The target was a peptidyl-prolyl cis-trans isomerase: MTVVTTESGLKYEDLTEGSGAEARAGQTVSVHYTGWLTDGQKFDSSKDRNDPFAFVLGGGMVIKGWDEGVQGMKVGGVRRLTIPPQLGYGARGAGGVIPPNATLVFEVELLDV

The starting antibody Fv, numbered sequentially along its heavy (HC) and light (LC) chains, was: VH: QVQLQESGPGLVKPSETLSLTCTVSGFSISFQQWHWVRQAPGKGLEWLGVIGVFGNTYYNTPFTSRLTISVDTSKNQFSLKLSSVTAADTAVYYCARLNSASPHHWGQGTLVTVSS VL: EIVLTQSPDFQSVTPKEKVTITCRASQSVSKHLHWYQQKPDQSPKLLIKHATTLLSGIPSRFSGSGSGTDFTLTINSLEAEDAATYYCQQDYSLPITFGQGTKLEIK

Structure prediction before any mutation:
């Protein structure tokens, strides 16, 4: 699979190419995800809770790396996102779960648009 | 069983800050979307804002200068602050999880009256 | 912002009759339209999600239809406990918006 690095520094790789409708900014999308730190420590997974997550794509409800990285996915697809700190939580981190200046790795499965 | 409970003062003076806390039980608040909605007496539902999965906030346009939503993961709580209140801010305030079709993802609501 | 307009604002209805409430969105919300029931002094209660999916524990006399911009909530054979205010709500796009509400009363 080909890893793409965008101008923002986001890296993404389609692990499974979807065949359904394409996710576009302004739509509510539904996903499953798993997130890790670069040392392999999992910090969250919607699959573990069996609780798909819906959000408005490009709406600022999620970190910048997600708003950029989920665009263009097709339903049924799985994409790995490697998100540098400036597209994630930056120097501040998040609530003791995400350390300062963390690079984040996500696998995101697009369930619906 | 997910339960949401609003708490805070029922009476706030004009020009002061309305402050409410929602305590979440049966579910971790981390990496979830949490909403505030209000309803003035005899009126419809008004969405105030959300704190998103990764801590990003989005406030409804009329409230962008006055509203702050925050999370305290150590207490499994999220909160609302609305500054410079007037009588028009008198309402029942609900905390809610609107991402799910699960029943009972609304708090029971708390009336806040803005009065001298 | 997506404006949701319900019709009618108010309806007085005889028991056992069919009730139809409409919700029109100012632009497409696809299937991301939800229906709530609210009784006095209570929190809103979700009846139908994604236009058509009836939640567990909700009586089968409730149904929803539509997609895009035009949506309908139907109560087939109204019961006394259905007297309430009904709201549509979209979460397709931020800000989340509600319809203005439809109040049903029993004659």
């Amino acid at each position: 699979m080909t890893v793409v690095t965008t101008e923002s520094g986001l890296k993404y790789e389609d692990l499974t190419e979807g065949s359904g409708a394409e996710a576009r900014a302004g739509q509510t999308v539904s996903v499953h995800y798993t997130g890790w730190l670069t040392d392999g420590q999992k910090f969250d997974s919607s699959k573990d809770r069996n609780d798909p997550f819906a959000f408005v794509l490009g709406g600022g409800m999620v970190i910048k790396g997600w708003d950029e990285g989920v665009q263009g996915m097709k339903v049924g697809g799985v994409r790995r996102l490697t998100i540098p700190p400036q597209l994630g939580y930056g120097a501040r981190g998040a609530g003791g779960v995400i350390p300062p200046n963390a690079t984040l790795v996500f696998e995101v499965e697009l369930l619906d648009v | 069983q997910v339960q949401l409970q609003e708490s805070g003062p029922g009476l706030v003076k004009p020009s002061e800050t309305l402050s409410l806390t929602c305590t979440v039980s049966g579910f971790s608040i981390s990496f979830q979307q949490w909403h505030w909605v209000r309803q003035a007496p005899g009126k419809g539902l008004e969405w105030l804002g959300v704190i998103g999965v990764f801590g990003n906030t989005y406030y409804n346009t009329p409230f962008t200068s006055r509203l702050t939503i925050s999370v305290d993961t150590s207490k499994n709580q999220f909160s609302l602050k609305l500054s410079s209140v007037t009588a028009a801010d008198t309402a029942v305030y609900y905390c809610a999880r609107l991402n799910s079709a699960s029943p009972h993802h609304w708090g029971q609501g708390t009336l806040v009256t803005v009065s001298s | 912002e997506i404006v949701l307009t319900q019709s009618p604002d108010f309806q007085s209805v005889t028991p056992k009759e069919k009730v139809t409430i409409t919700c029109r969105a100012s632009q497409s919300v696809s299937k991301h339209l939800h229906w709530y029931q609210q009784k006095p002094d209570q929190s809103p209660k979700l009846l139908i999600k994604h236009a058509t999916t009836l939640l567990s524990g909700i009586p089968s006399r409730f149904s929803g239809s539509g997609s895009g911009t035009d949506f309908t909530l139907t109560i087939n054979s109204l019961e006394a406990e259905d007297a309430a205010t009904y709201y549509c709500q979209q979460d397709y796009s931020l800000p989340i918006t509600f319809g203005q509400g439809t109040k049903l009363e029993i004659k």

All structures and binding outcomes were computational predictions, not measurements.

In the first trial, the HC R97M variant was predicted to bind the target less well than the starting design. HC Arg97, in CDR-H3, had formed a salt bridge with target Asp51, which a neutral methionine cannot do. The variant could not be placed reliably on the target, so loss of that charge pair was only the likely cause.

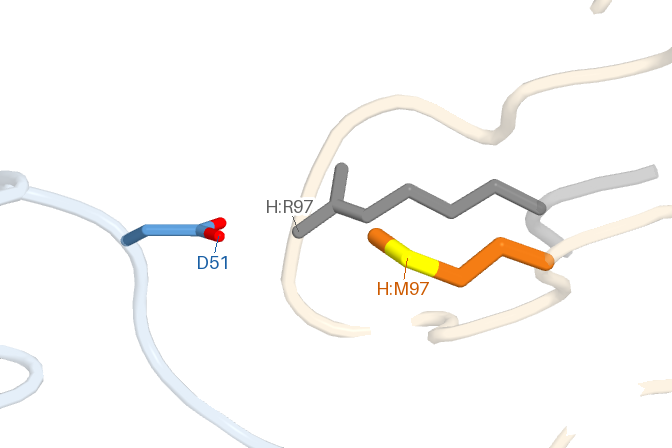
HC R97M beside target Asp51, with the old side chain gray, the new one orange and the target blue. Throughout, dashed lines are the polar contacts of just the one model drawn; only those that persist from model to model count as bonds in the text.

Relative to the running best, still the starting design, LC Y92V with LC L94E seemed to disfavor complex formation in the model. In CDR-L3, Tyr92 had rested against target Gln27 and hydrogen-bonded through its backbone to target Thr28, while Leu94 lay against target Val56 and Met61. No dependable pose emerged. A carboxylate would plausibly suit that nonpolar patch poorly, but either change could have been responsible.

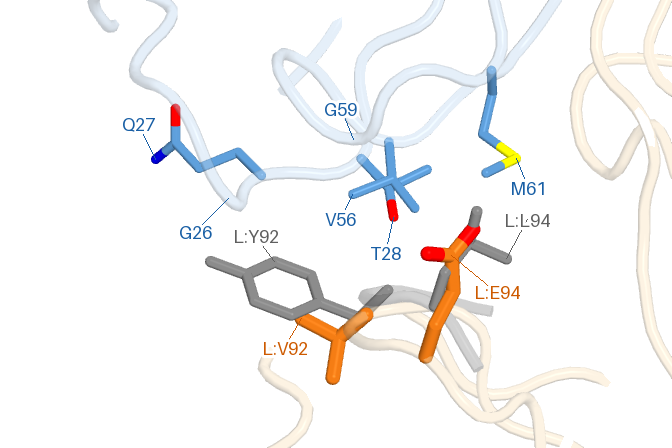
LC Y92V and LC L94E with target Gln27, Thr28, Val56 and Met61.

The variant combining HC G52M and LC S93H looked like a worse predicted binder than the running best. HC Gly52, in CDR-H2, had only grazed target Met61, and LC Ser93, in CDR-L3, had scarcely reached target Gly26 and Val56. Both changes added bulk, but the modelled complex was too uncertain to show whether either caused crowding.

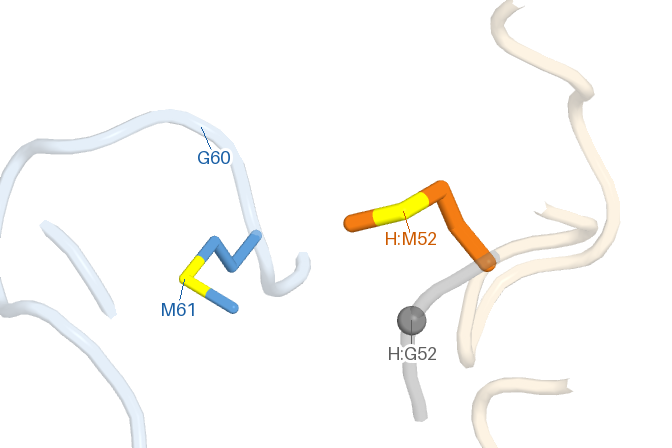
HC G52M near target Gly60 and Met61.

For HC F31Y with LC H32N, the computed effect on binding was unfavorable. HC Phe31, in CDR-H1, had nestled among target Phe43, Asp44, Val97 and Ile98, and LC His32, in CDR-L1, had leaned on target Thr28. A hydroxyl in largely nonpolar surroundings or a smaller side chain beside the threonine might have been costly, although the new contacts remained unresolved.

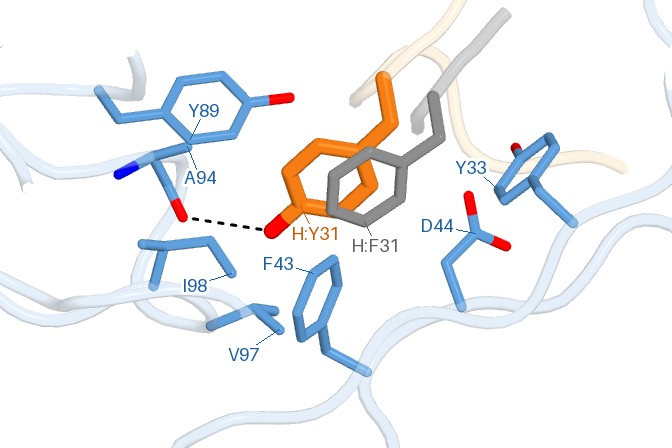
HC F31Y among target Phe43, Asp44, Val97 and Ile98.

The LC Y92R variant was predicted to be a better binder than the running best. Arginine kept the contact with target Gln27 and a backbone hydrogen bond to target Thr28, while the bond between the two main chains disappeared. These contacts did not explain the gain. The change was carried forward.

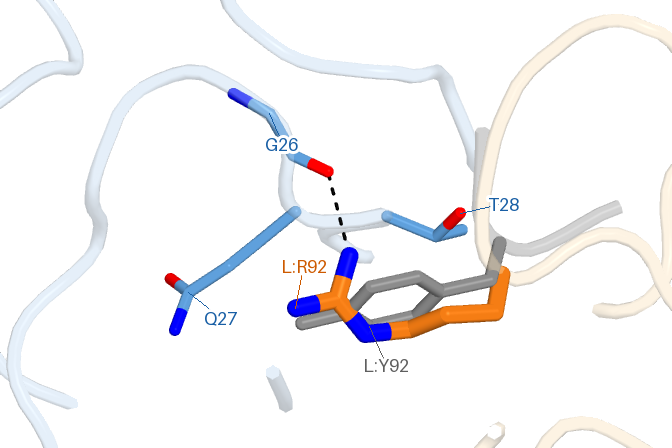
LC Y92R beside target Gly26, Gln27 and Thr28.

Relative to this new running best, LC R92K was predicted to disfavor complex formation. Lysine retained the backbone hydrogen bond to target Thr28 but no longer lay against target Gln27. Positive charge alone therefore seemed insufficient, and the longer reach and flat guanidinium group of arginine may have fitted this surface better.

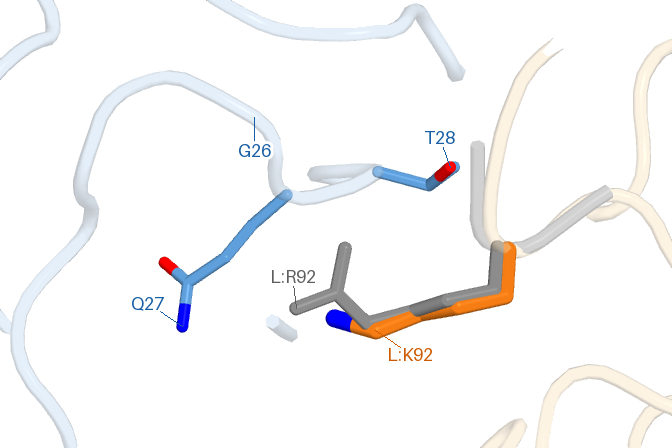
LC R92K beside target Gly26, Gln27 and Thr28.

In the model, the HC F31M variant looked like a worse binder than the running best. Phenylalanine had contacted target Phe43, Asp44 and Val97, whereas methionine reached only Phe43 and Asp44. Although both are hydrophobic, the flexible chain apparently covered this patch less fully than the broad, rigid ring.

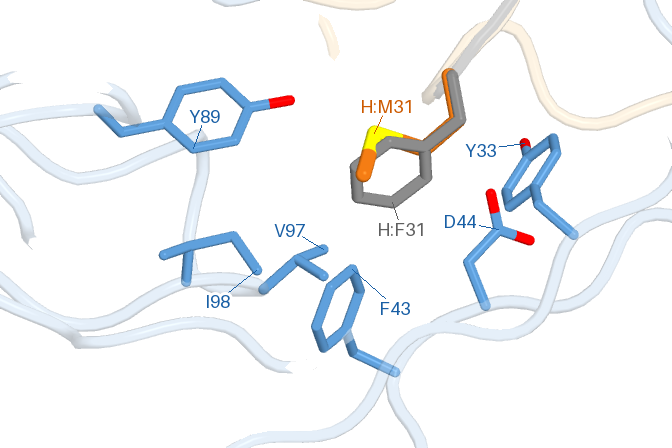
HC F31M among target Phe43, Asp44, Val97 and Ile98.

The predicted effect of HC Q32W on binding was unfavorable. This CDR-H1 glutamine had only brushed target Arg49 and Asp51, and tryptophan made fuller contact, with target Arg49 and Phe53. However, neighboring HC Gln33 lost its hydrogen bond to the backbone of target Ala54, suggesting that accommodating the indole disturbed the loop.

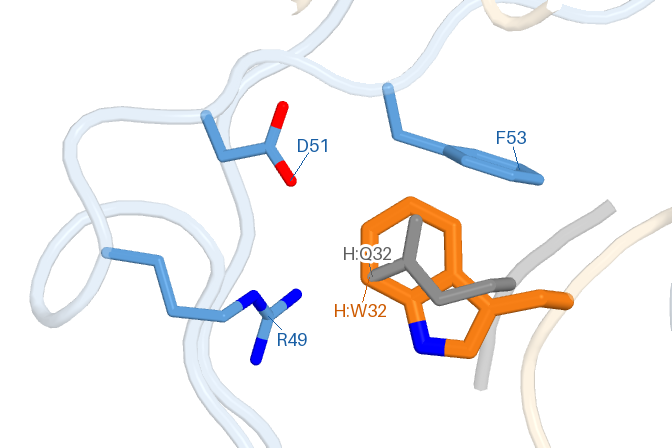
HC Q32W with target Arg49, Asp51 and Phe53.

The variant carrying HC F31K and HC N99W was predicted to be a far worse binder than the running best. Lysine put a charge where the ring had met target Phe43 and Val97. In CDR-H3, tryptophan replaced a compact asparagine that had hydrogen-bonded to the backbone of target Pro52 and Ala54 and touched target Phe53. Both changes could have been disruptive, but they were not separated, and no trustworthy pose was obtained.

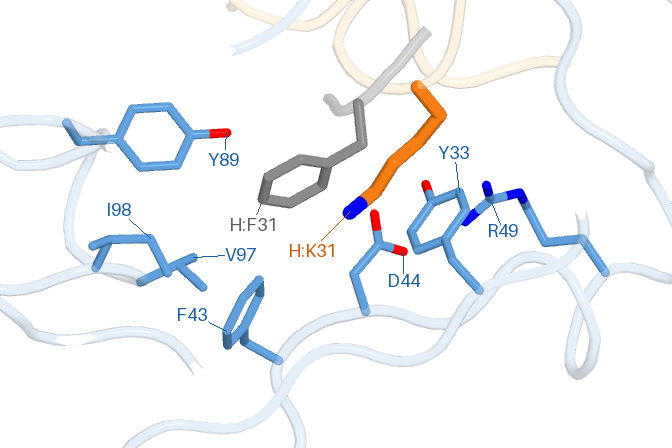
HC F31K among target Phe43, Asp44, Arg49 and Val97.

Relative to the running best, HC G52M alone seemed to disfavor the modelled complex. Methionine settled against target Phe53 and Met61, where glycine had made only a marginal contact with Met61. The added packing did not account for the decline. CDR-H2 may have needed the small size or backbone freedom of glycine.

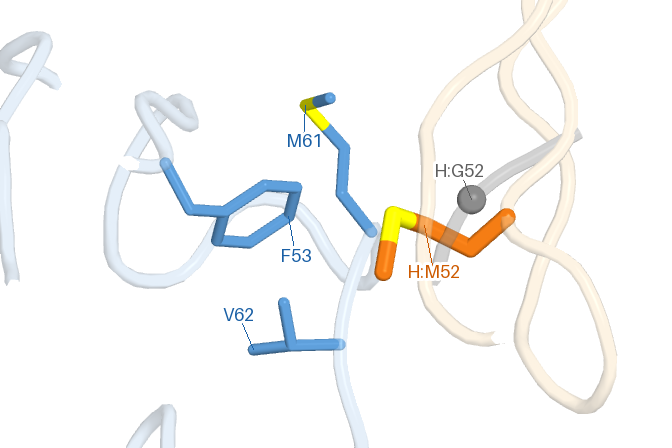
HC G52M with target Phe53, Met61 and Val62.

The HC S102R variant looked like a far worse predicted binder than the running best. This CDR-H3 serine had hydrogen-bonded to target Asp51. Arginine could in principle pair with that carboxylate, but the model found no convincing arrangement. A long cation may have been hard to fit where HC Arg97 already engaged the same aspartate.

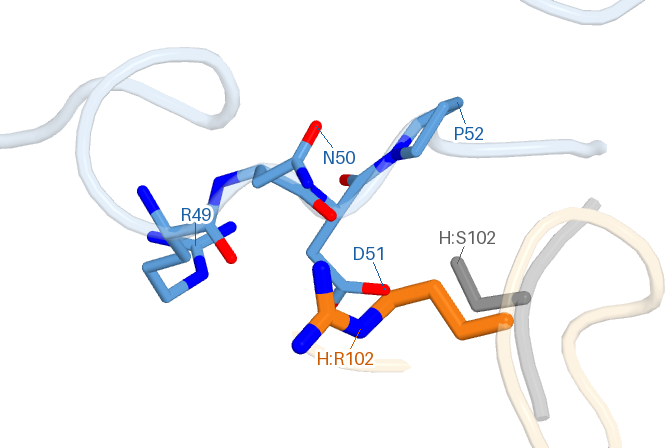
HC S102R, laid onto the earlier design's pose, near target Arg49, Asp51 and Pro52.

For HC F27K with LC R92Y, the computed effect on binding was strongly unfavorable. HC Phe27, in CDR-H1, had sat at the edge of target Arg49 and Asp51, while the LC change restored the less favored tyrosine beside target Gln27 and Thr28. Lysine near target Arg49 may have added repulsion, but the pose was uncertain and the share of each change unknown.

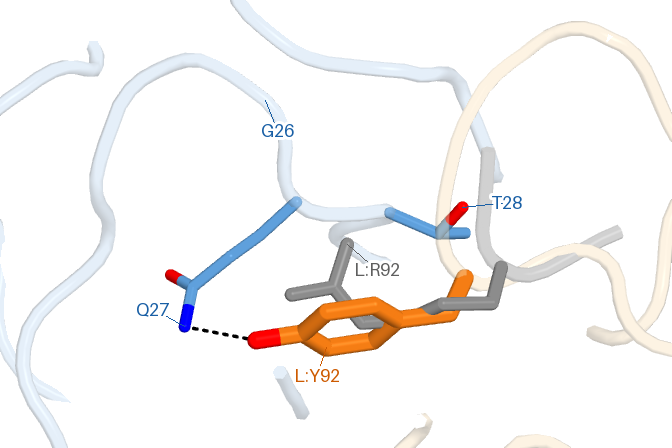
LC R92Y beside target Gly26, Gln27 and Thr28.

The variant with HC Q33L and HC V53T was predicted to be a far better binder than the running best. In CDR-H1, leucine gave up the glutamine's hydrogen bond to the backbone of target Ala54 but extended the packing from target Phe53 to Phe55 and Met61, a nonpolar surface suited to an aliphatic side chain. In CDR-H2, threonine kept the valine's main-chain bond with target Met61, added a hydrogen bond to that residue's backbone, and contacted target Val62 instead of Phe53. Threonine resembles valine in shape, so it probably supplied a hydroxyl without demanding more room. Nearby, HC Tyr58 gained contact with target Met61, and HC Asn56 stopped packing against target Gly60. Both changes were carried forward, and neither could be credited alone.

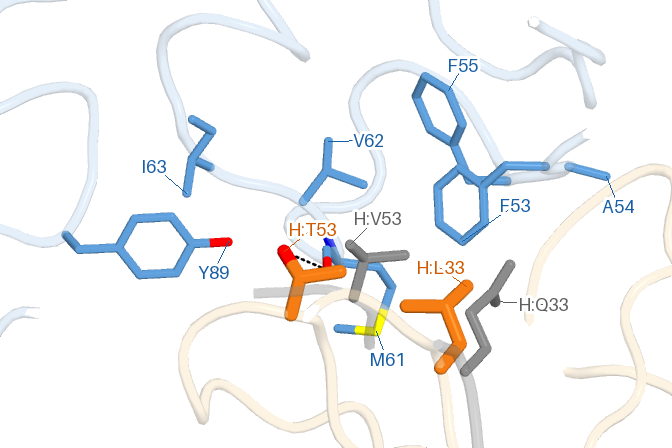
HC Q33L and HC V53T with target Phe53, Ala54, Phe55, Met61 and Val62.

Relative to that running best, HC F54N was predicted to favor complex formation. The CDR-H2 phenylalanine had spread across target Gly60, Met61, Val62, Ile63 and Tyr89. Asparagine still touched target Val62 and Ile63 and now hydrogen-bonded to the backbone of target Gly60 and Val62. HC Thr53 also gained contact with target Phe53, while HC Asn56 lost its packing against target Met61. Satisfying the polar backbone of this target loop apparently outweighed the lost aromatic surface, and the change was kept.

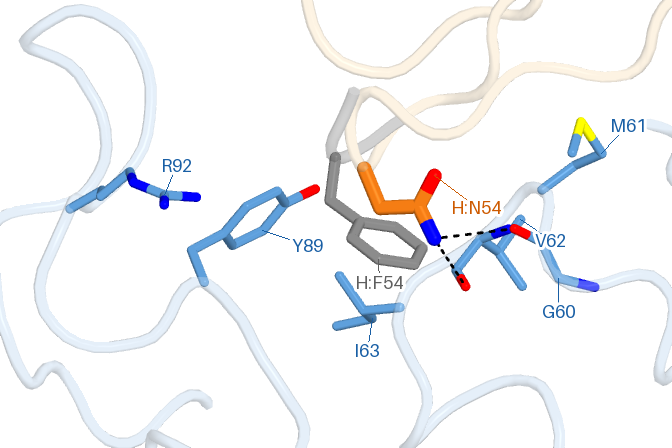
HC F54N with target Gly60, Met61, Val62, Ile63 and Tyr89.

Tried again in this background, HC R97M looked like a far worse predicted binder than the running best. The salt bridge with target Asp51 gave way to a glancing contact. HC Phe27 also lost contact with that aspartate, and HC Thr53 and Ala101 with target Phe53, although HC Gln32 now reached that ring. The charge pair thus seemed to help seat the surrounding loops.

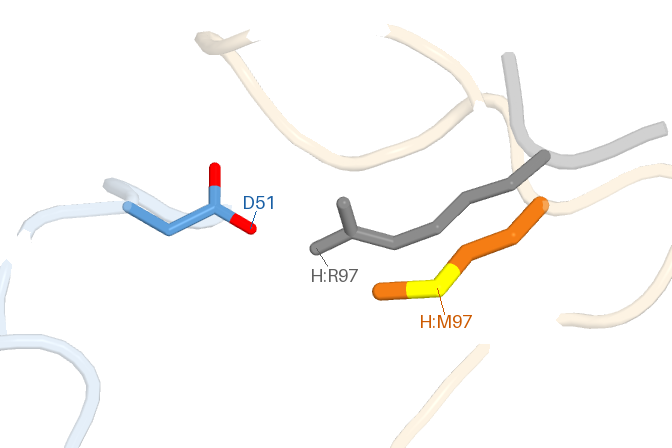
HC R97M beside target Asp51.

The computed effect of HC G52I with HC N54R on binding was strongly unfavorable. Isoleucine pressed against target Met61, as did HC Val50. Arginine contacted target Tyr89, but it lacked the asparagine's hydrogen bonds and brought its positive charge close to the target's own Arg92. HC Thr53 also lost its bonds to target Met61 and its contact with target Phe53. Crowding and repulsion may both have contributed to unseating CDR-H2.

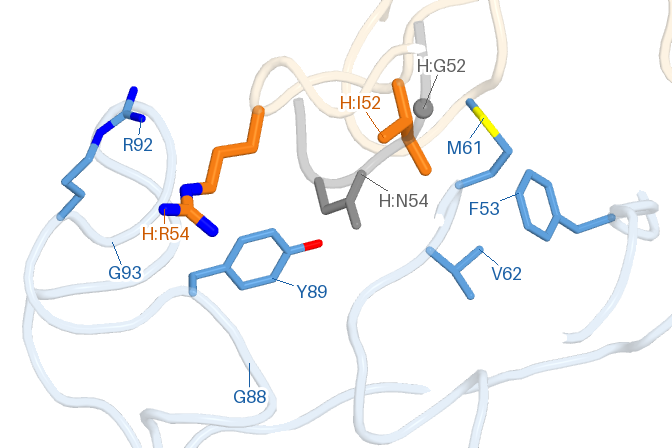
HC G52I and HC N54R, with the old binder laid onto the new pose, near target Met61, Val62, Tyr89 and Arg92.

The best design overall carried LC Y92R, HC Q33L, HC V53T and HC F54N. Its interface was modelled with confidence, and it was predicted to bind far better than the starting design. Its sequence was: VH: QVQLQESGPGLVKPSETLSLTCTVSGFSISFQLWHWVRQAPGKGLEWLGVIGTNGNTYYNTPFTSRLTISVDTSKNQFSLKLSSVTAADTAVYYCARLNSASPHHWGQGTLVTVSS VL: EIVLTQSPDFQSVTPKEKVTITCRASQSVSKHLHWYQQKPDQSPKLLIKHATTLLSGIPSRFSGSGSGTDFTLTINSLEAEDAATYYCQQDRSLPITFGQGTKLEIK

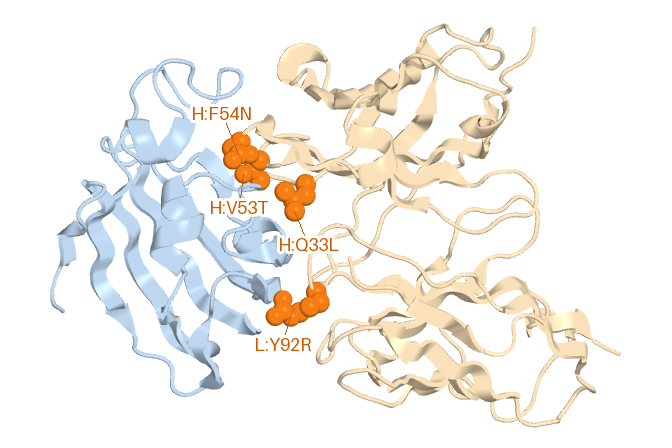
The final complex, with the target pale blue, the binder pale orange and the side chains that differ from the start as orange spheres.

Taken together, the predictions favored a binder that met the target's nonpolar side chains with hydrophobic residues and its accessible backbone with compact polar ones. The first role fell to an aromatic ring, HC Phe31, against target Phe43, Val97 and Ile98, and to HC Leu33, HC Tyr58 and LC Leu94 around target Met61. The second fell to HC Thr53, Asn54 and Asn56 along target Gly60 to Val62, and to HC Asn99 at target Pro52 and Ala54, although HC Leu33 and Thr53 were only assessed together. Target Asp51 was best served by the charge of HC Arg97 and the small hydroxyl side chain of HC Ser102. LC Arg92 was preferred to tyrosine or lysine beside target Gly26 to Thr28, and LC Lys31, which was never varied, paired with target Asp112.

The predictions disfavored removing the charge of HC Arg97, replacing the ring of HC Phe31, and adding bulk at HC Gln32, Gly52 or Ser102, even where this created new contacts. Less certainly, since the evidence came from paired changes, they also disfavored charges on the nonpolar patches and a cation near target Arg92.